Scientist: The target is the helix-turn-helix DNA binding domain protein from Wizardvirus: MTAVKASDVMDLPEVATAVGWTIQSARVMYSRSRWNRDAGTPGRADLPPPLRTVSGRYPIWARADIEAWMTRRTKRSEHQPHE

The starting antibody Fv, numbered sequentially along each chain, is: VH: EVQLVESGGGLVQPGGSLRLSCAASGFLLLYSTMNWVRQAPGKGLEWVGEIRSKLRGSTTHYAESVKGRFTISRDDSKNSLYLQMNSLKTEDTAVYYCARDYISLEGEPPVKGEPPPWGQGTTVTVSS VL: DIVMTQTPLSLSVTPGQPASISCKSSQSLLSSDGDTLLNWVLQKPGQSPQRLIYEVSNRFSGVPDRFSGSGSGTDFTLKISRVEAEDVGVYYCMQSLKLRTFGQGTKLEIK

Predicted starting complex, target first:
């Protein structure tokens, strides 16, 4: 298994910056996403599962998973400026 | 804190060129659709053009009034947006704003936050 | 281009009274996703523009609930239930279905 490079992963502050959330909003969304996943009821717009959690507290994601998540939240009409 | 700062405005003669910059902090331009909007003295807002996020192909689009003369670009390493203006006309005299398109990034907003920012603007005067 | 027409272009309101601004588009703003891409923007005196409402009726955070948007298709309205002194400025509707187009603006003043 190839080691994941630092440029290929994101922590929660980096996710917040990528979408322009406050860190407080990002923490709320992460907690809700984790709660929903643990309850077996994941929401469509929830943050994806992290690759791992450092020290049981600090999630780390694959950049590709975050980009896919951002794409899922984008409405279809905004991808196709010519109808 | 999310901020946009425009710069590069000034006085230029008709037919001249000028490059405006917009420095962003608190979010990544790479994942944002960004707009240039201008306001002529005493007039309303006029959309100038956009550059779409990486996830939307980084495509650019322009108002007919500037198409062929203005070019929008983005430097991801500097988190900066540019407006290259060529063949300037007196009717291009305006305050130029950069603005983040909040809707293109959100199908469901998370916790409510502040509206997406506009910069403070930079003034371009095209005069002999 | 989609043309956006606002009425009135100027409005004077006694503090505490309601205000209503109309915006009409030259074609439907309904997207293929079923969303209607009509936005409202406020420019207070001496300030940069700020966003108020997206997708007809959704307030951005920090926008008071006395602001409400409504409409469909080509006809839209911004209402302020009780105008306050801080509401003075120029209100623009803006379509984002095909590129972007602003209305002419409506100047709101306190009388």
């Amino acid at each position: 298994m190839t080691a994941v490079k630092a440029s290929d992963v994101m922590d929660l502050p980096e996710v917040a910056t990528a979408v322009g959330w406050t860190i407080q909003s990002a923490r709320v969304m992460y907690s809700r996403s984790r709660w929903n996943r643990d309850a077996g009821t994941p929401g469509r717009a929830d943050l994806p599962p992290p690759l791992r959690t450092v020290s049981g507290r600090y999630p780390i994601w694959a950049r590709a998973d975050i980009e896919a998540w951002m794409t899922r939240r984008t409405k279809r009409s905004e991808h196709q400026p010519h109808e | 804190e999310v901020q946009l700062v425009e710069s590069g405005g000034g006085l230029v003669q008709p037919g001249g060129s000028l490059r405006l910059s917009c420095a962003a902090s608190g979010f990544l331009l790479l994942y944002s659709t960004m707009n240039w909007v201008r306001q002529a003295p005493g007039k309303g807002l006029e959309w100038v053009g956009e550059i779409r996020s990486k996830l939307r192909g980084s495509t650019t689009h322009y108002a007919e009034s500037v198409k062929g003369r203005f070019t929008i670009s983005r430097d991801d390493s500097k988190n900066s947006l540019y407006l290259q203006m060529n063949s300037l006309k007196t009717e291009d005299t305006a305050v130029y704003y950069c603005a983040r398109d909040y809707i293109s990034l959100e199908g469901e907003p998370p916790v409510k936050g502040e509206p997406p920012p506009w910069g403070q603007g930079t003034t371009v005067t095209v005069s002999s | 281009d989609i043309v956006m027409t606002q009425t009135p272009l100027s409005l004077s309101v006694t503090p505490g009274q309601p205000a209503s601004i109309s915006c009409k588009s030259s074609q439907s703003l309904l997207s293929s996703d079923g969303d209607t891409l009509l936005n409202w923007v406020l420019q207070k005196p001496g300030q940069s523009p700020q966003r108020l409402i997206y997708e007809v009726s959704n307030r951005f955070s920090g926008v008071p609930d006395r602001f409400s948007g409504s409409g469909s298709g080509t006809d839209f309205t911004l209402k302020i239930s009780r105008v306050e002194a801080e509401d003075v400025g120029v209100y623009y509707c803006m379509q984002s279905l095909k590129l972007r187009t602003f209305g002419q603006g409506t100047k709101l003043e306190i009388k």

Colleague: Every structure and binding verdict here comes from computation rather than experiment.

Scientist: Heavy Tyr31 rests against target Ala18, Glu67 and Met70 and hydrogen-bonds to Glu67, while heavy Glu106 grazes target Arg73. Could heavy Tyr31Val + Glu106Ile weaken the interaction?

Colleague: Yes, it likely weakens it greatly. No reliable pose emerges. Valine lacks tyrosine's reach and hydroxyl, but either substitution could be responsible.

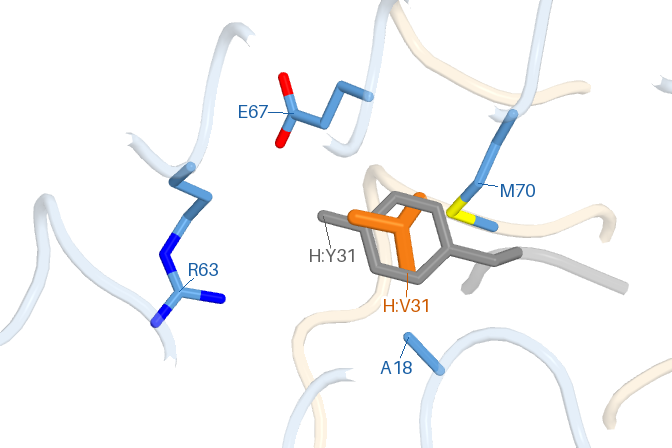
Heavy Tyr31Val, old side chain gray and new orange, with target Ala18, Arg63, Glu67 and Met70 in blue. Dashes in these pictures mark polar contacts in a single prediction; a bond that most other predictions lack is treated as absent in the text.

Scientist: Heavy Gly107 brushes target Arg73, and heavy Pro110 lies against target Trp21. Would heavy Gly107Glu + Pro110Leu outcompete the starting design?

Colleague: Plausibly not; they look evenly matched. The glutamate skims target Arg32 and the leucine meets target Val28 and Arg32, perhaps just trading contacts.

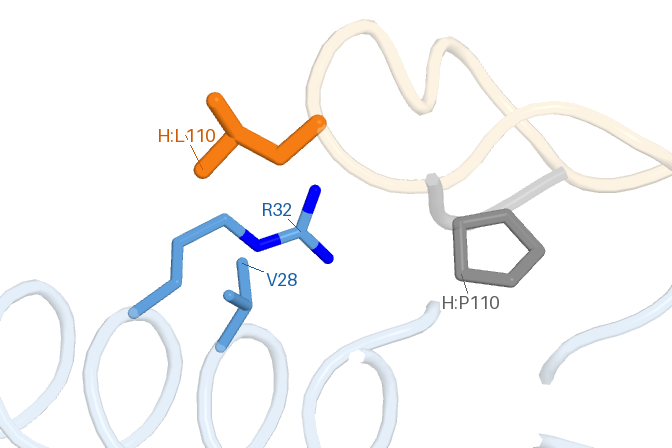
Heavy Pro110Leu with target Val28 and Arg32, the old binder overlaid on the new pose.

Scientist: Heavy Ile103 has no lasting contact, and heavy Glu108 just reaches target Arg73. Should we consider heavy Ile103Pro + Glu108Tyr a downgrade?

Colleague: Yes, a predicted downgrade. The placement is uncertain, so contacts cannot explain it, though proline might distort the CDR-H3 loop.

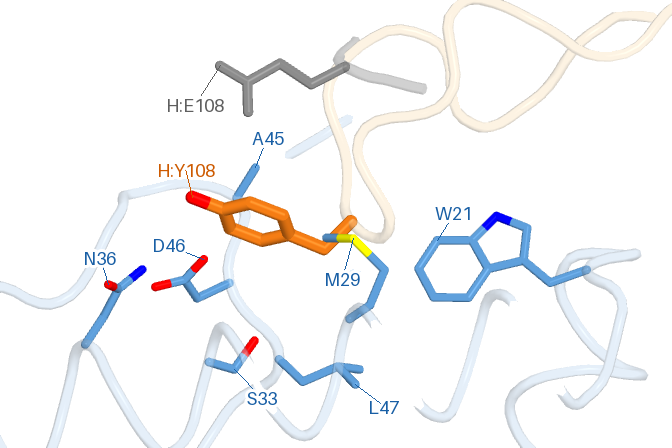
Heavy Glu108Tyr on the earlier pose, with target Trp21, Met29 and Ala45.

Scientist: Heavy Arg52 hydrogen-bonds to target Glu78's backbone and touches Pro81; heavy Leu55 contacts target Glu67 and Met70. After heavy Arg52Leu + Leu55Glu, how well does it bind?

Colleague: Probably less well, with no dependable pose. Leucine's side chain cannot make that hydrogen bond, and glutamate may repel target Glu67.

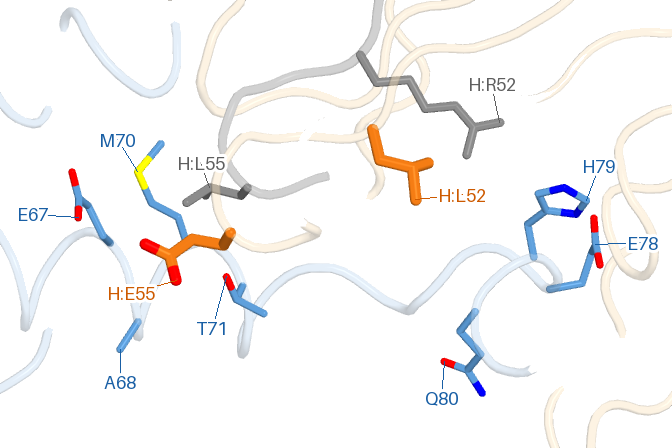
Heavy Arg52Leu + Leu55Glu with target Glu67, Met70 and Glu78.

Scientist: Could heavy Arg52Lys + Pro110Phe weaken binding, given the arginine's bond to target Glu78 and the proline's contact with target Trp21?

Colleague: Unlikely; it should stay similar. Lysine finds no stable partner and phenylalanine only brushes target Val28, suggesting the old contacts are dispensable here.

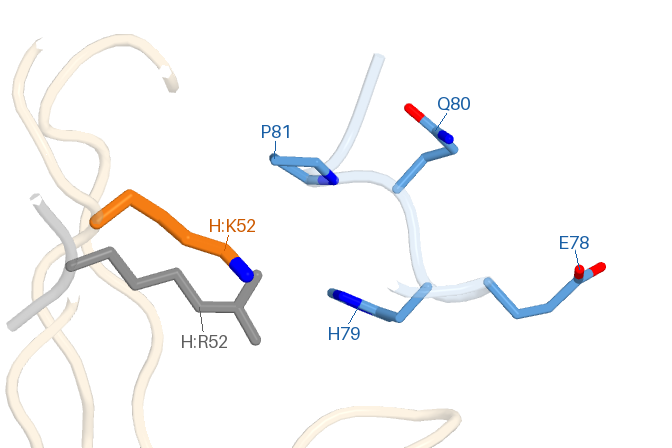
Heavy Arg52Lys with target Glu78 through Pro81.

Scientist: Heavy Phe27 grazes target Thr17 and Gly20, while heavy Ile103 lacks a steady partner. Would heavy Phe27Leu + Ile103Leu outcompete the start?

Colleague: Yes, plausibly it would, becoming the best design so far. Heavy Leu27 settles against target Gly20 and heavy Leu103 against target Glu78; either closer fit may help.

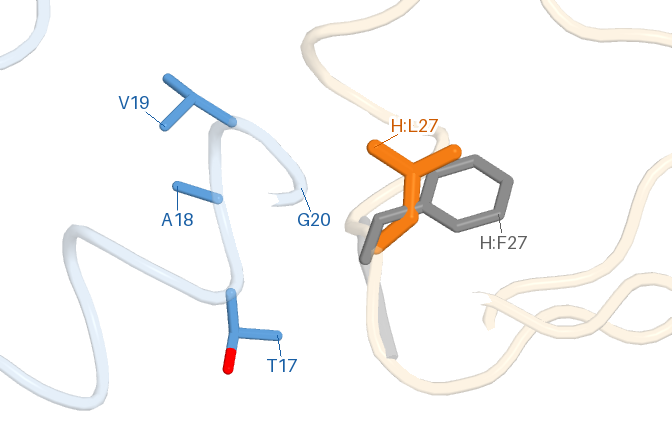
Heavy Phe27Leu with target Thr17 through Gly20.

Scientist: Heavy Leu27 now contacts target Gly20, and heavy Gly113 touches nothing consistently. Is heavy Leu27Phe + Gly113Met a downgrade?

Colleague: No, a large predicted upgrade, and both carry forward. Phenylalanine only skims target Thr17, and methionine target Gly20, Trp21 and Thr22. But the pose shifts: heavy Arg100 hydrogen-bonds to the target backbone at Thr17 and Ala18, heavy Leu103 meets target Val19, and heavy Leu28 leaves target Thr17. That rearrangement may explain the gain.

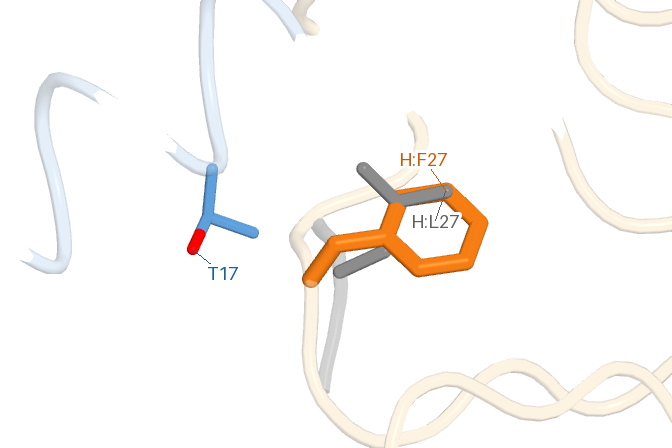
Heavy Leu27Phe with target Thr17, the old binder overlaid on the new pose.

Scientist: Heavy Arg56 hydrogen-bonds to target Thr74 and touches His79; heavy Lys112 bonds through its backbone to target Thr22 and Ser25. How well does heavy Arg56Ile + Lys112Gln bind?

Colleague: Probably better than before, so both stay. Isoleucine lies against target Thr74, Glu78 and His79, glutamine keeps the backbone bonds, and heavy Lys78 reaches target Met1. The extra packing may help.

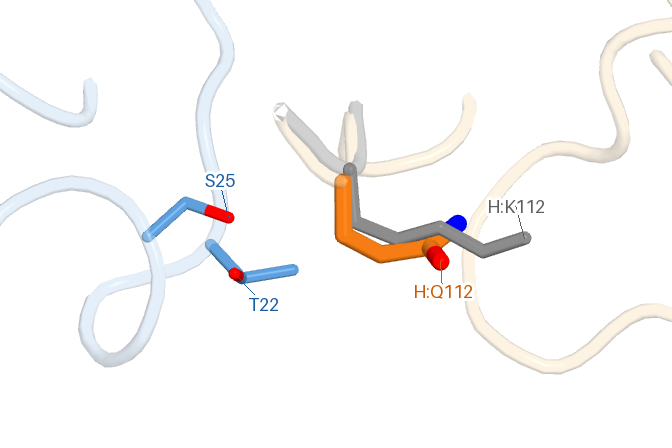
Heavy Lys112Gln with target Thr22 and Ser25.

Scientist: Heavy Tyr31 keeps its original contacts and now also hydrogen-bonds to target Arg63; heavy Glu114 contacts target Gly20 and Thr22. Could heavy Tyr31Lys + Glu114Thr weaken the interaction?

Colleague: Yes, a sharp loss is expected. Threonine preserves its position's contacts. Lysine forms a salt bridge with target Glu67, but abandons Ala18 and Met70 and brings positive charge near Arg63, which probably outweighs the bridge.

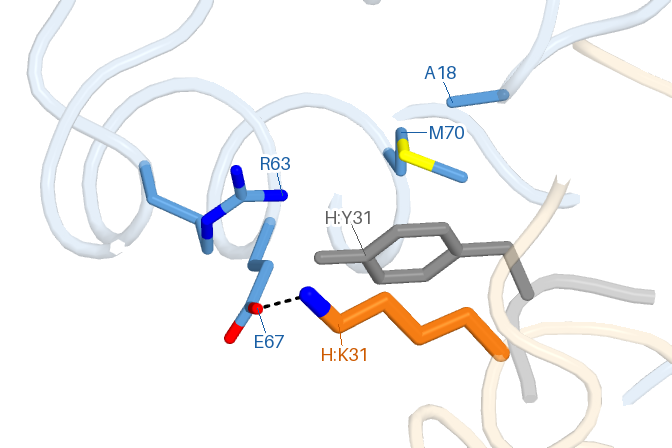
Heavy Tyr31Lys with target Ala18, Arg63, Glu67 and Met70.

Scientist: Heavy Leu103 touches target Val19, and heavy Ser104 hydrogen-bonds to target Lys75. Would heavy Leu103Lys + Ser104Thr outcompete the best design so far?

Colleague: Plausibly not; they look level, so neither substitution stays. Threonine retains the bond, and lysine gains a salt bridge with target Glu78, perhaps offset by contacts lost elsewhere.

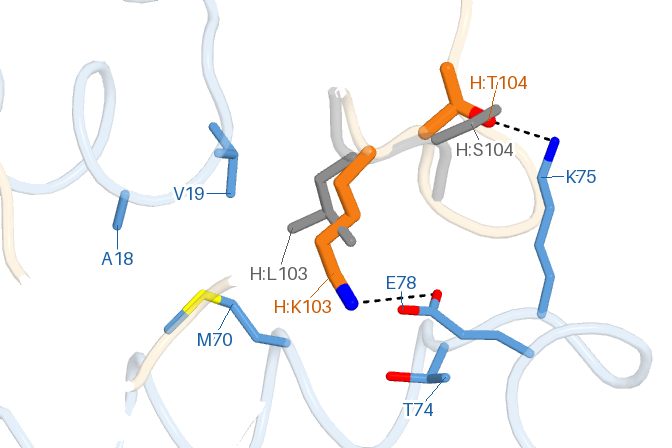
Heavy Leu103Lys + Ser104Thr with target Val19, Lys75 and Glu78.

Scientist: Heavy Ile56 covers target Thr74, Glu78 and His79, and heavy Leu103 meets target Val19. Does heavy Ile56Arg + Leu103Ile count as a downgrade?

Colleague: No, a predicted lateral move, not adopted. Arginine still touches target Thr74, and isoleucine target Val19, so neither earlier substitution seems essential in this pose.

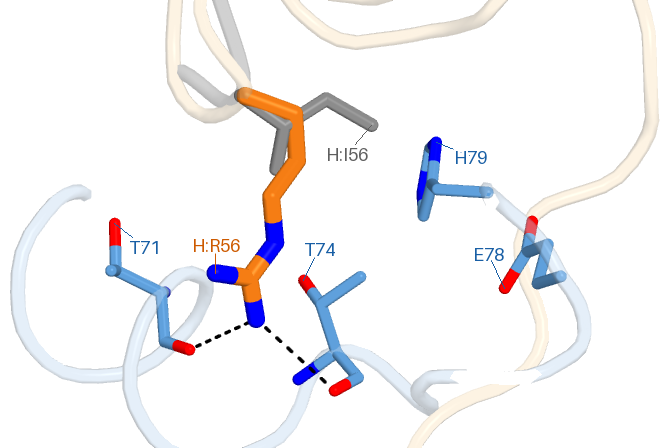
Heavy Ile56Arg with target Thr71, Thr74, Glu78 and His79.

Scientist: Heavy Tyr31 spans target Ala18, Arg63, Glu67 and Met70; heavy Gly107 skims target Ala45 and Arg73. After heavy Tyr31Gln + Gly107Tyr, how is binding?

Colleague: Probably far weaker, with no trustworthy pose. Every variant lacking the ring at heavy position 31 has fared badly, though replacing glycine with something so bulky could also hurt.

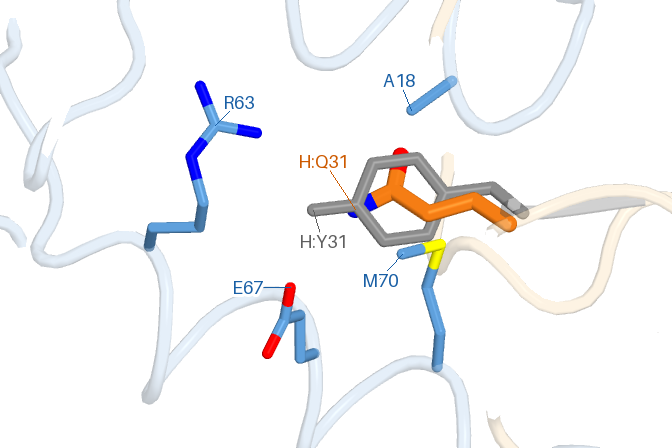
Heavy Tyr31Gln on the earlier pose, with target Ala18, Arg63, Glu67 and Met70.

Scientist: Heavy Glu106 forms a salt bridge with target Arg44 and contacts Arg73 and Lys75; light Asp33 hydrogen-bonds to target Arg76 and Ser77. Could heavy Glu106Phe + light Asp33Thr weaken binding?

Colleague: Yes, likely by a lot. Phenylalanine keeps the packing and backbone bonds but loses the bridge, and threonine merely grazes target Lys75. This basic patch seems to prefer acidic partners.

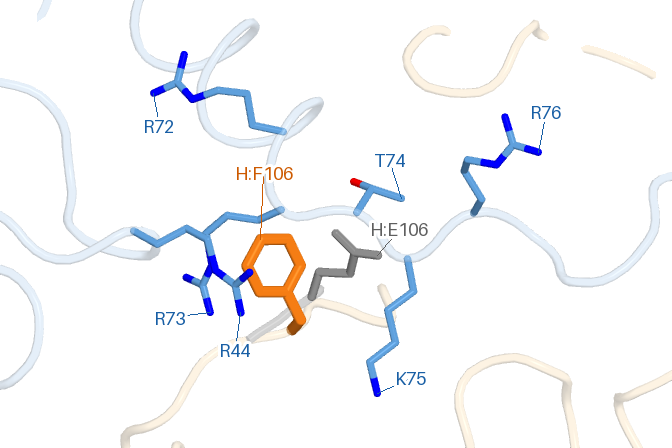
Heavy Glu106Phe with target Arg44 and Arg72 through Arg76.

Scientist: Heavy Ile56 sits against target Thr74, Glu78 and His79, while light Lys98 has no regular partner. Would heavy Ile56Thr + light Lys98Phe outcompete the best design so far?

Colleague: Plausibly not; they look evenly matched, and neither substitution is kept. Threonine loses target Glu78 while phenylalanine gains target His82, possibly balancing out.

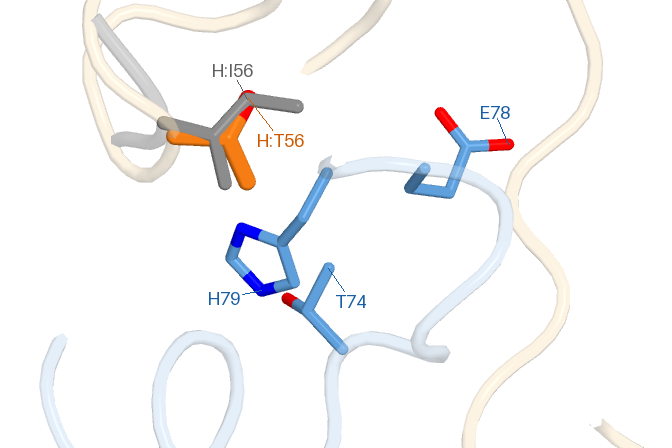
Heavy Ile56Thr with target Thr74, Glu78 and His79.

Scientist: Heavy Leu55 nestles against target Glu67 and Met70, and heavy Gln112's backbone holds target Thr22 and Ser25. Is heavy Leu55Phe + Gln112Ile a downgrade?

Colleague: Yes, a large predicted one. Without a reliable pose the cause is unclear: phenylalanine might crowd the target helix, or branched isoleucine might disturb the backbone pairing.

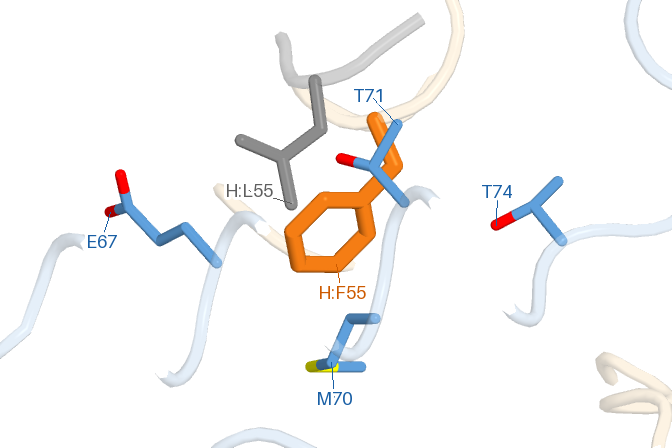
Heavy Leu55Phe with target Glu67, Met70, Thr71 and Thr74.

Scientist: Which design is best overall?

Colleague: Heavy Arg56Ile + Ile103Leu + Lys112Gln + Gly113Met, predicted to bind far better than the start: VH: EVQLVESGGGLVQPGGSLRLSCAASGFLLLYSTMNWVRQAPGKGLEWVGEIRSKLIGSTTHYAESVKGRFTISRDDSKNSLYLQMNSLKTEDTAVYYCARDYLSLEGEPPVQMEPPPWGQGTTVTVSS VL: DIVMTQTPLSLSVTPGQPASISCKSSQSLLSSDGDTLLNWVLQKPGQSPQRLIYEVSNRFSGVPDRFSGSGSGTDFTLKISRVEAEDVGVYYCMQSLKLRTFGQGTKLEIK

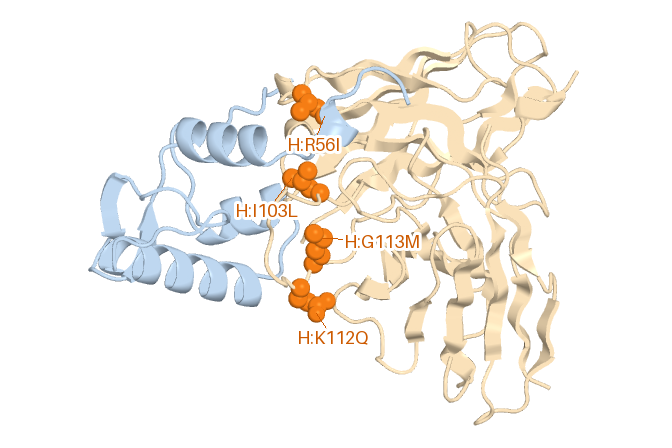
The final complex, target pale blue and binder pale orange, with substituted side chains as orange spheres.

Scientist: What does this target want from a binder?

Colleague: The predictions favor heavy Tyr31 and Leu55 against target Glu67 and Met70, and acidic residues at heavy 106 and light 33 and 35 facing target Arg44 and Lys75 through Ser77. In the favored pose, heavy Arg100 holds the target backbone, heavy 112 and 114 pair their backbones with target Thr22 and Gly20, and nonpolar heavy Leu105 and Val111 cover target Trp69 and Trp21. Heavy 56 and 103 tolerate several side chains.

Because substitutions come in pairs, individual blame is tentative. Still, the predictions argue against removing heavy Tyr31's ring, putting charge or bulk at heavy 55, or neutralizing heavy Glu106 and light Asp33 together.